# Reading a binder's edge: what a coat-protein surface asks for

Our target is a Spore coat protein U/FanG domain-containing protein from Oxalicibacterium; the sequence shown may be only one domain of it. Against it we set a minibinder of 63 residues.

Target sequence: MKKWIFAGLLFGLSQQASALCLAPLCSCNVSATPIAFGSFDPLPGLAQDATGSVTMTCNGAAGLLIPFRIALSSGAGTLTNRKMINGTRNLYYNIYSDTNRTTVWGDGTTGAPNVSGNVLLNLLGTLTVKYDTYGRITAGQTTLVPGTYADTIVVTLTYD

Starting binder: MSTPELRLPLPVEVLPGDSLRARTLEVVGDDEREEIERFIAAAQTMTAGEILRAFREFAAARR

In silico complex, binder last:
């Protein structure tokens, strides 16, 4: 008999925890400043770094705690080996969540964690947070041909 | 809770021009500007490895 009471409490607690940010109680969106490498000279064989950002904006009740995750897609390549494309030609690069460019920013799969956390809305019921996107074109790409290379990354914000 | 696709990064222009021009100038000197520009133009369709190999042959021929 006491076991049923504990099971009921567990279900109640999980429902209460999931109610922190339900539409229309709050809403979040994401925007980006793109990573601008500009031009790349392949002949020195050096890596090239550039930085952009992803900005999350949330609105809701003052003091609301919002758990969130921001995922980046693989684009044309893989999460650990992203590439930009010019026809059949490839320019290899990646996007990192840290200034030292050691942690690939991905979708939460092994080797490519997402960026996640909890945010607390202020007294105005708002929050804006910026996360830098650390880009690197990898060194030693001897197969590169001159031209314009591009990729498209889907940014997915999930919040509860 | 999906978001629109974003370009992260912007398109990148791969251009070997400045470093290749500087290397070629060291070999032929400023007096052969037309030859320098012809080599640069040919390089626009080559891989970086092909460009470096062609440059070594170009430089060796002037030793």
């Amino acid at each position: 008999m006491k076991k049923w009471i504990f099971a009921g409490l567990l279900f109640g607690l999980s429902q209460q925890a999931s109610a922190l940010c339900l539409a229309p109680l709050c809403s979040c969106n994401v925007s980006a400043t793109p990573i601008a490498f500009g031009s790349f000279d392949p002949l020195p064989g050096l890596a090239q770094d550039a930085t952009g950002s992803v900005t999350m904006t949330c609105n809701g009740a003052a003091g609301l705690l919002i758990p969130f995750r921001i995922a980046l897609s693989s684009g044309a390549g893989t999460l650990t080996n992203r590439k930009m494309i010019n026809g059949t030609r490839n320019l290899y690069y990646n996007i990192y969540s840290d200034t030292n460019r050691t942690t690939v920013w991905g979708d939460g799969t092994t080797g490519a964690p997402n960026v996640s956390g909890n945010v607390l809305l202020n007294l105005l019921g708002t929050l804006t947070v910026k996360y830098d996107t650390y880009g690197r074109i990898t060194a030693g790409q001897t197969t590169l041909v001159p031209g314009t290379y591009a990729d498209t990354i889907v940014v997915t914000l999930t919040y509860d | 809770m999906s978001t629109p696709e974003l370009r992260l990064p912007l398109p990148v222009e791969v251009l070997p021009g400045d470093s290749l021009r500087a290397r070629t100038l060291e070999v032929v000197g400023d007096d052969e500007r037309e030859e320098i520009e012809r080599f640069i133009a040919a390089a626009q369709t080559m891989t970086a490895g092909e460009i470096l190999r062609a440059f070594r042959e170009f430089a060796a021929a002037r030793r």

Structures and outcomes here are all computed: a structure prediction model's judgement of the interface, not a laboratory assay, settles each verdict. Whether any of these designs really binds is unknown.

How does the starting design sit? In the predicted pose, the binder's first strand does much of the work. Its backbone pairs with the target at Ile35, Gly38 and Phe40, and also at Gly147 and Tyr149. Binder side chains Leu6, Leu8, Leu10 and Val12 rest against largely nonpolar target residues, among them Val155, Ile153 and Phe37. Further along, the binder's first and third helices gather around the target's Leu43, while Ala48 and Gly49 make backbone hydrogen bonds to the target's Thr142.

We change the binder step by step. The best design so far is the parent, and each variant is compared with it. Try to answer each question before reading on.

## Leu20Lys

Q: Briefly: Leu20Lys, in the binder's first helix, and binding?

A: Predicted to impair it, by a wide margin, so the starting design remains the parent. Leu20 rests on the target's Leu43, one nonpolar side chain against another. With lysine there, the model no longer settles on a trustworthy interface. A likely reason is that a positive charge is a poor partner for Leu43.

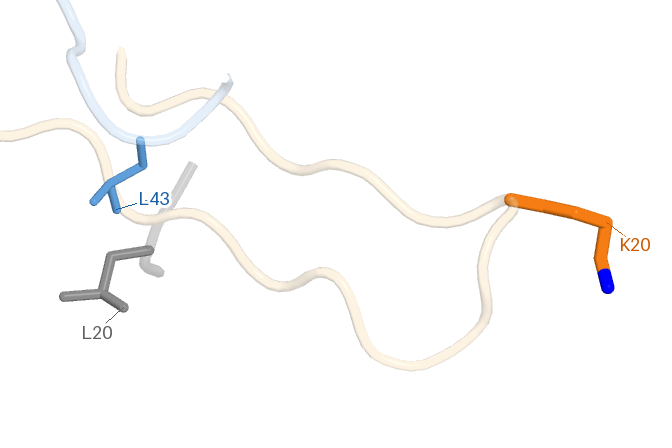
Leu20Lys laid onto the earlier design's pose, with the old side chain gray, the new one orange and the target's Leu43 blue. Here and below, any dashes link polar atoms that lie close in one sampled model; the text goes by what most predictions agree on, which may be fewer bonds.

## Thr47Val

Q: How would binding to the target shift if the binder took on Thr47Val, in the loop before its third helix?

A: It would probably weaken, and strongly; the parent is kept. Thr47 sits against the target's Thr143. Valine is close to threonine in size but has no hydroxyl, and the variant's interface is not predicted with confidence. Perhaps this spot, beside a polar target residue, suits a polar side chain better.

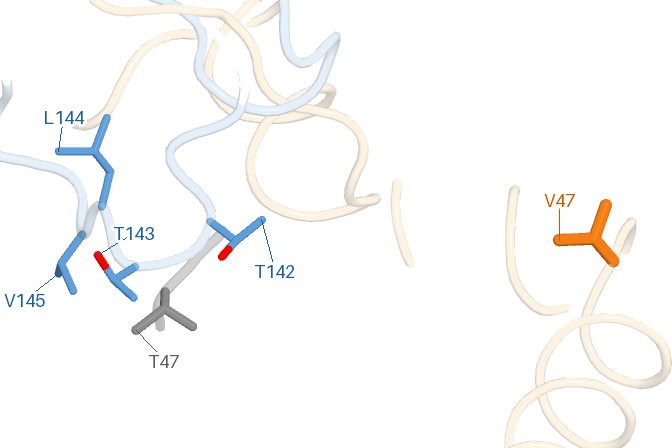
Thr47Val laid onto the earlier design's pose, with target residues Thr142, Thr143, Leu144 and Val145.

## Thr47Ile

Q: Is Thr47Ile, at the same loop position, likely to strengthen binding?

A: No, it probably weakens it, though less drastically than valine does. The parent stands. Again the contact at stake is with the target's Thr143, and again no reliable pose emerges. Isoleucine also lacks the hydroxyl, and it is bulkier than threonine, so either difference could contribute.

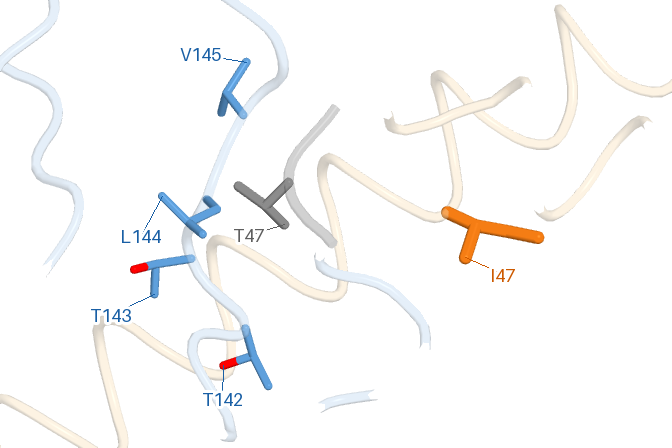
Thr47Ile laid onto the earlier design's pose, with target residues Thr142, Thr143, Leu144 and Val145.

## Leu52Tyr

Q: Briefly: Leu52Tyr, in the third helix, and binding?

A: Predicted to impair it, plainly, and the parent does not change. Leu52 is another of the binder's leucines that lean on the target's Leu43. The tyrosine variant gives no dependable picture of its contacts. Tyrosine is larger and carries a polar hydroxyl, so it may fit less well in this leucine cluster.

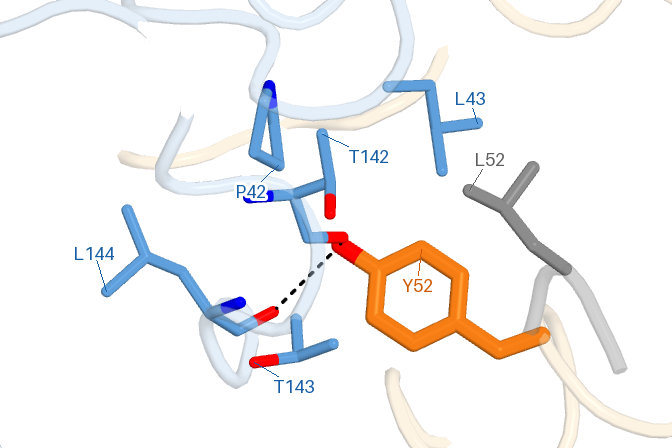
Leu52Tyr, with target residues Pro42, Leu43, Thr142, Thr143 and Leu144.

## Glu5Asp, Ala48Pro and Ile51Leu

Q: How would binding to the target shift if the binder took on Glu5Asp, Ala48Pro and Ile51Leu together?

A: It would likely weaken a great deal, so none of the three is carried forward. In the parent, Glu5 touches the target's Thr152 and Val154, Ile51 touches Leu43, and Ala48 makes backbone hydrogen bonds with Thr142 and Leu144. The variant's interface cannot be read with confidence. Proline lacks the backbone hydrogen that such bonds often use, which makes Ala48Pro a suspect, but the trio was never separated.

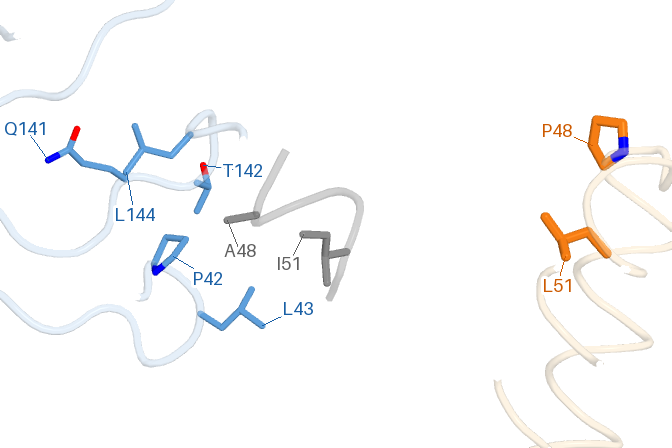
Ala48Pro and Ile51Leu laid onto the earlier design's pose, with target residues Pro42, Leu43, Gln141, Thr142 and Leu144.

## Arg7Gln, Val14Leu and Gln44Phe

Q: Is the set Arg7Gln, Val14Leu and Gln44Phe likely to strengthen binding?

A: No, it probably weakens it, and by a lot; the parent holds. Arg7 and Gln44 make only glancing contact with the target. Val14 does more, touching Pro42, Pro146 and Tyr149 while its backbone bonds to Gly147. The new arrangement is too uncertain to interpret, and nothing here shows which edit does the harm.

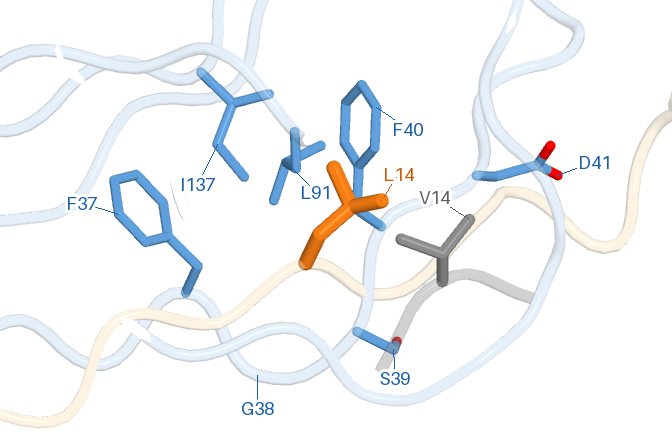
Val14Leu laid onto the earlier design's pose, with target residues Phe37, Gly38, Ser39, Phe40, Asp41, Leu91 and Ile137.

## Glu5Tyr, Leu10Phe and Val14Ala

Q: Briefly: Glu5Tyr, Leu10Phe and Val14Ala, all in the first strand, and binding?

A: Predicted to impair it, severely, so the parent stays put. Leu10 lies against the target's Pro34 and Ala36, and Val14 against Pro42, Pro146 and Tyr149. The model offers no firm pose for the variant. Alanine is smaller than valine and would cover less nonpolar surface, which may be part of the loss, but the three edits share the blame.

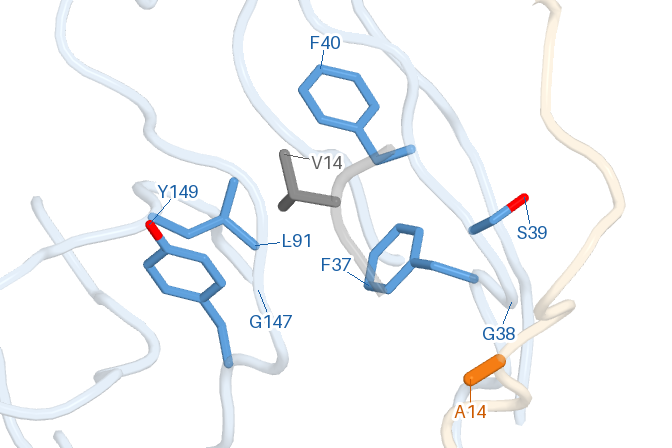
Val14Ala laid onto the earlier design's pose, with target residues Phe37, Gly38, Ser39, Phe40, Leu91, Gly147 and Tyr149.

## Glu5Ala, Leu15Ile and Ala43Glu

Q: How would binding to the target shift if the binder took on Glu5Ala, Leu15Ile and Ala43Glu?

A: It would likely weaken, plainly rather than drastically, and the parent survives. Leu15 contributes a backbone hydrogen bond with the target's Phe40, Glu5 touches Thr152 and Val154, and Ala43 only brushes Pro146. Contacts in the variant are not confidently placed, so they cannot explain the result or single out one edit.

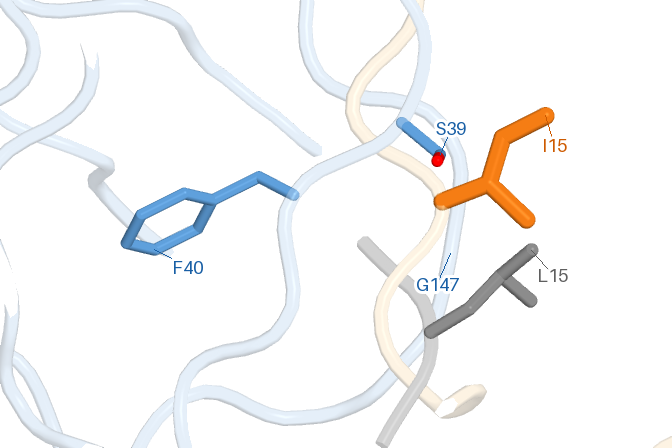
Leu15Ile, with target residues Ser39, Phe40 and Gly147.

## Glu5Arg, Leu6Phe and Val14Asp

Q: Is the combination Glu5Arg, Leu6Phe and Val14Asp likely to strengthen binding?

A: No, it probably weakens it, heavily, and the parent is unchanged. Leu6 rests on the target's Ser31, Ala32 and Val155, and Val14 on its two prolines and Tyr149. No convincing interface is predicted afterwards. Aspartate puts a charge where the parent has a nonpolar side chain, a plausible cost, though the other edits may matter too.

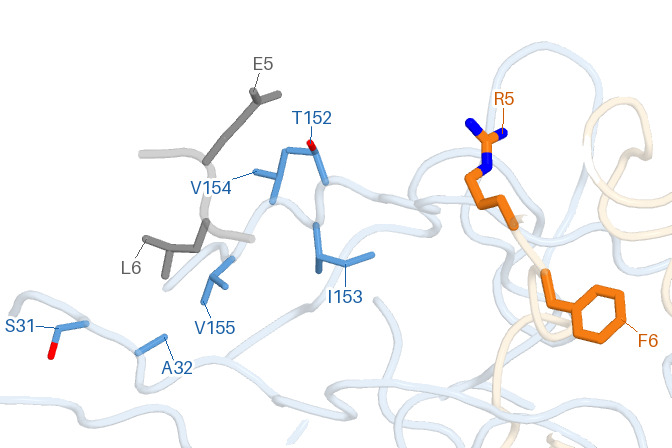
Leu6Phe and Glu5Arg laid onto the earlier design's pose, with target residues Ser31, Ala32, Thr152, Ile153, Val154 and Val155.

## Val14Trp

Q: Briefly: Val14Trp, at the end of the first strand, and binding?

A: Predicted to improve it, by a large margin, and this variant becomes the parent. The backbone bond to the target's Gly147 survives. Val14 touched Pro42, Pro146 and Tyr149; Trp14 gives up Tyr149 but reaches Phe40, Leu43, Leu144 and Val145 as well as both prolines. The likely reason is that a large aromatic side chain covers more of this nonpolar patch. The gain comes despite losses elsewhere, including Leu15's bond to Phe40.

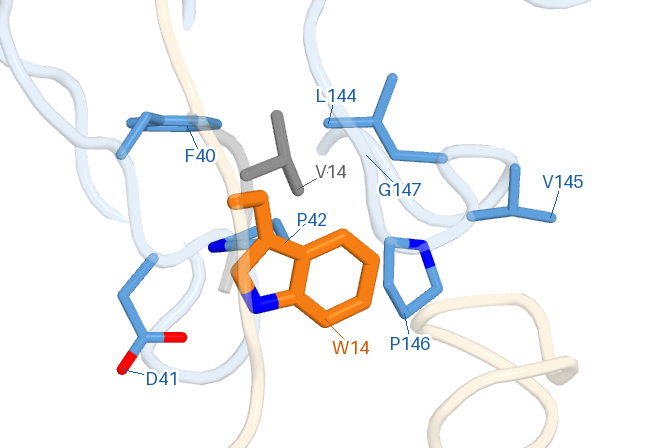
Val14Trp, with target residues Phe40, Asp41, Pro42, Leu144, Val145, Pro146 and Gly147.

## Leu10Tyr, Trp14Leu and Thr47Ser

Q: How would binding to the target shift if the new parent took on Leu10Tyr, Trp14Leu and Thr47Ser?

A: It would likely weaken sharply, so the parent keeps Trp14. That tryptophan covers the patch from Phe40 to Pro146, while Leu10 now touches the target's Ile35, Tyr93 and Ile153. The variant's pose is not trustworthy. Leucine is smaller than tryptophan and would probably cover less of the patch, but the other two edits cannot be cleared.

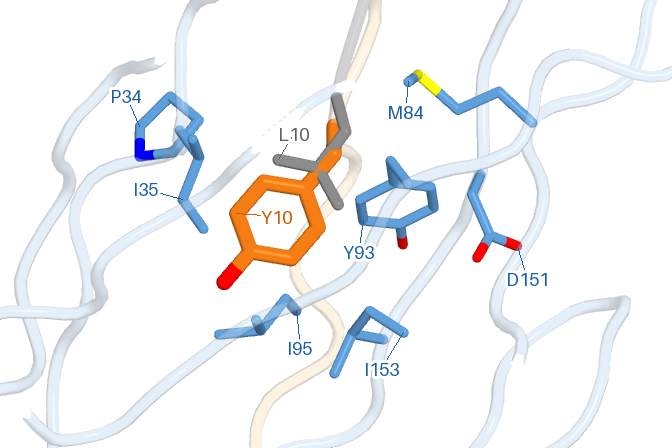
Leu10Tyr, with target residues Pro34, Ile35, Met84, Tyr93, Ile95, Asp151 and Ile153.

## Leu20Met

Q: Is Leu20Met, back in the first helix, likely to strengthen binding?

A: No, it probably weakens it, and strongly; the parent is retained. The contacts do not account for this. In the current parent, Leu20 only grazes the target's Leu43, and methionine is nonpolar too. Yet the model loses confidence in the interface, a warning that a mild-looking edit is not always a safe one.

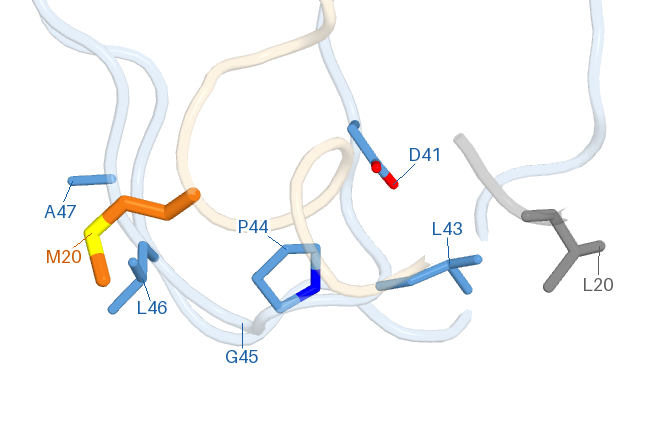
Leu20Met laid onto the earlier design's pose, with target residues Asp41, Leu43, Pro44, Gly45, Leu46 and Ala47.

## Glu5Lys, Leu6Phe and Leu8Gln

Q: Briefly: Glu5Lys, Leu6Phe and Leu8Gln, along the first strand, and binding?

A: Predicted to impair it, very markedly, with the parent left as it is. Leu8 sits among the target's Ala32, Pro34, Ile153 and Val155, and Leu6 touches Val30, Ser31 and Val155. Nothing dependable replaces those contacts. Glutamine is polar and so a doubtful match for Leu8's nonpolar surroundings, but the edits came as a group.

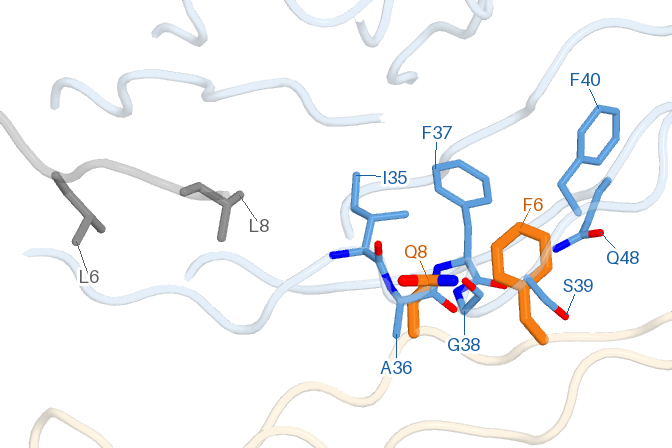
Leu8Gln and Leu6Phe laid onto the earlier design's pose, with target residues Ile35, Ala36, Phe37, Gly38, Ser39, Phe40 and Gln48.

## Thr47His

Q: How would binding to the target shift if the binder took on Thr47His?

A: It would likely weaken, clearly though not drastically, and threonine stays in the parent. This time the pose can be read, and it is a puzzle. His47 keeps the contact with the target's Thr143, adds Val145, and its side chain hydrogen-bonds to the backbone of Thr142. Elsewhere Leu10 loses Ile153, and Trp14 trades Phe40 for Asp41. Those shifts may cost something, but the contacts do not settle the matter.

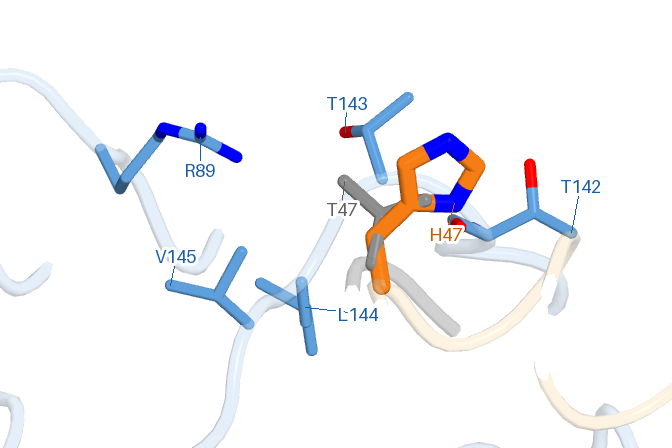
Thr47His, with target residues Arg89, Thr142, Thr143, Leu144 and Val145.

## Thr24Ser

Q: Is Thr24Ser, in the first helix, likely to strengthen binding?

A: Yes, likely, by a clear step, and the variant becomes the parent. Neither Thr24 nor Ser24 holds any steady contact with the target, so the edit cannot act through a direct touch. Nearby, Arg23 now meets the target's Pro44, and Trp14 exchanges Phe40 for Asp41. Whether these small changes cause the gain is unclear.

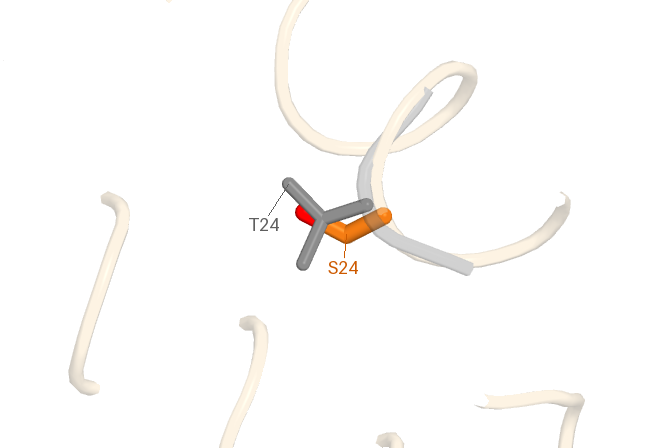
Thr24Ser, with no target residue close enough to be drawn.

## Leu10Phe, Val12Pro and Glu13Phe

Q: Briefly: Leu10Phe, Val12Pro and Glu13Phe, side by side in the first strand, and binding?

A: Predicted to impair it, profoundly, and the parent is untouched. All three positions pair with the target through their backbones: Leu10 with Asp151, Val12 with Tyr149, Glu13 with Gly38 and Phe40. The variant yields no secure interface. Proline, without a backbone hydrogen, may well disturb the pairing at position 12, though the phenylalanines arrived with it.

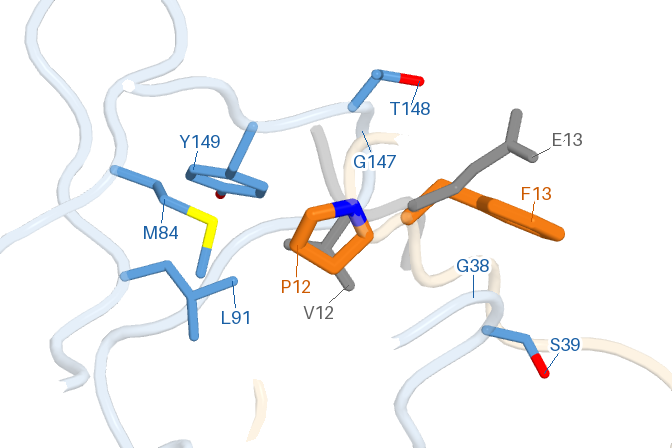
Val12Pro and Glu13Phe, with target residues Gly38, Ser39, Met84, Leu91, Gly147, Thr148 and Tyr149.

## Thr3Val, Pro4Arg and Leu20Ile

Q: How would binding to the target shift if the binder took on Thr3Val, Pro4Arg and Leu20Ile?

A: It would probably strengthen, clearly, and all three edits enter the parent. Pro4 hardly met the target. Arg4's side chain hydrogen-bonds to Asn29, Tyr159 and the backbone of Cys28, and its own backbone bonds to Leu157. Meanwhile Val3 gives up Thr3's hydrogen bonds to Leu157, and Ile20 only skims Leu43. A long, charged side chain among polar partners may explain the gain, but the edits were not tested apart.

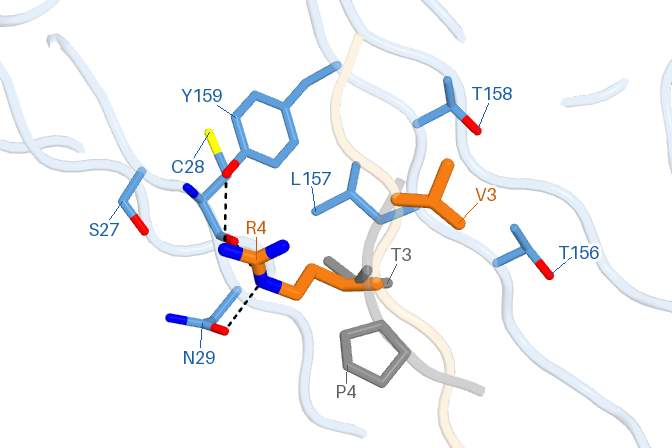
Pro4Arg and Thr3Val, with target residues Ser27, Cys28, Asn29, Thr156, Leu157, Thr158 and Tyr159.

## Glu13Leu

Q: Is Glu13Leu, in the first strand, likely to strengthen binding?

A: No, probably neutral, so the parent keeps Glu13. Before and after, residue 13 bonds through its backbone to the target's Gly38 and Phe40, and its side chain makes no listed contact. That probably explains why swapping a charged side chain for a nonpolar one matters so little here.

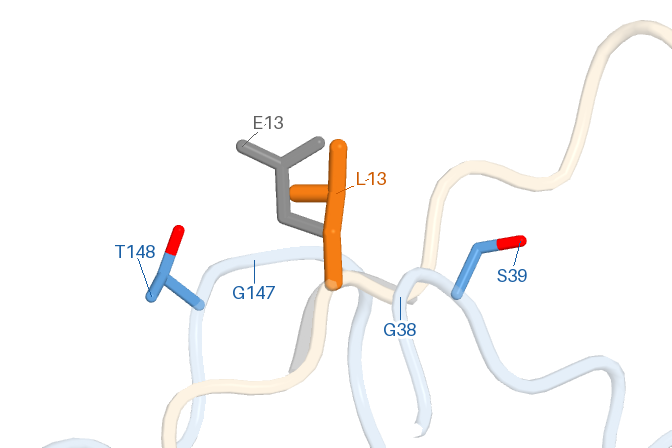
Glu13Leu, with target residues Gly38, Ser39, Gly147 and Thr148.

## Ser2Pro

Q: Briefly: Ser2Pro, near the start of the chain, and binding?

A: Predicted to have no real effect, and the parent goes forward with Ser2. Either residue touches the target's Tyr159 and keeps a backbone hydrogen bond with it. Met1 picks up Asp160, without a visible benefit. With the main contacts preserved, a neutral result is unsurprising.

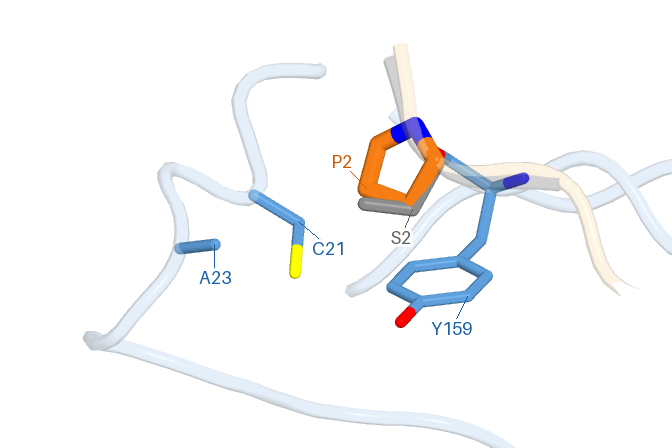
Ser2Pro, with target residues Cys21, Ala23 and Tyr159.

## What this target wants from a binder

The best design overall is the last parent, which carries Val14Trp, Thr24Ser, Thr3Val, Pro4Arg and Leu20Ile. It is predicted to bind far better than the starting design.

Final binder: MSVRELRLPLPVEWLPGDSIRARSLEVVGDDEREEIERFIAAAQTMTAGEILRAFREFAAARR

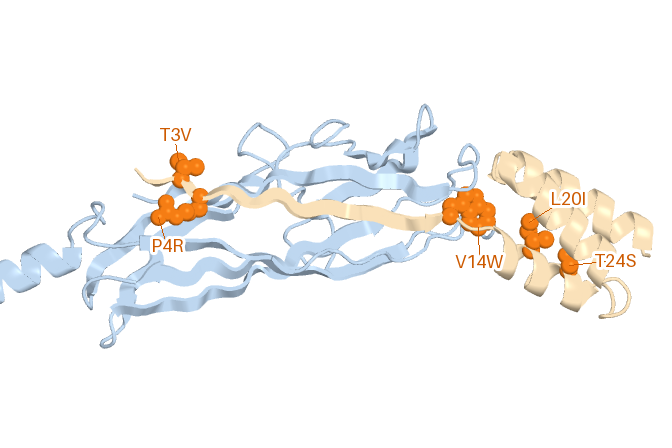
The whole final complex, with the target pale blue, the binder pale orange and the side chains that differ from the start shown as orange spheres.

So what do the predictions favor? First, a binder strand that pairs with the target's backbone, from Leu157 and Val155 at one end to Gly147 at the other. Proline at position 12 appeared only in a losing group, so it is a risk rather than a proven fault; at position 2 it was harmless.

At position 14, they favor a large aromatic side chain. Tryptophan won on its own, over a patch formed by the target's Pro42, Leu43, Leu144, Val145 and Pro146. Leucine, alanine and aspartate there all came in losing groups.

At positions 6, 8, 10 and 12, the interface rests on nonpolar side chains. Every replacement tried there lost, but always in company, so keeping them is prudent rather than proven. The same caution covers Glu5.

At position 4, arginine looks promising beside the target's Asn29 and Tyr159, though its share of the gain is unproven.

Around the target's Leu43, the predictions favor leucine at position 52 over tyrosine. At position 20, lysine and methionine each failed alone, while isoleucine was accepted within a winning group.

At position 47, keep threonine: valine, isoleucine and histidine each did worse alone, and the last did so despite added contacts. Position 13 tolerates leucine, since its backbone does the work. And Thr24Ser reminds us that an edit can help, by prediction, without touching the target at all.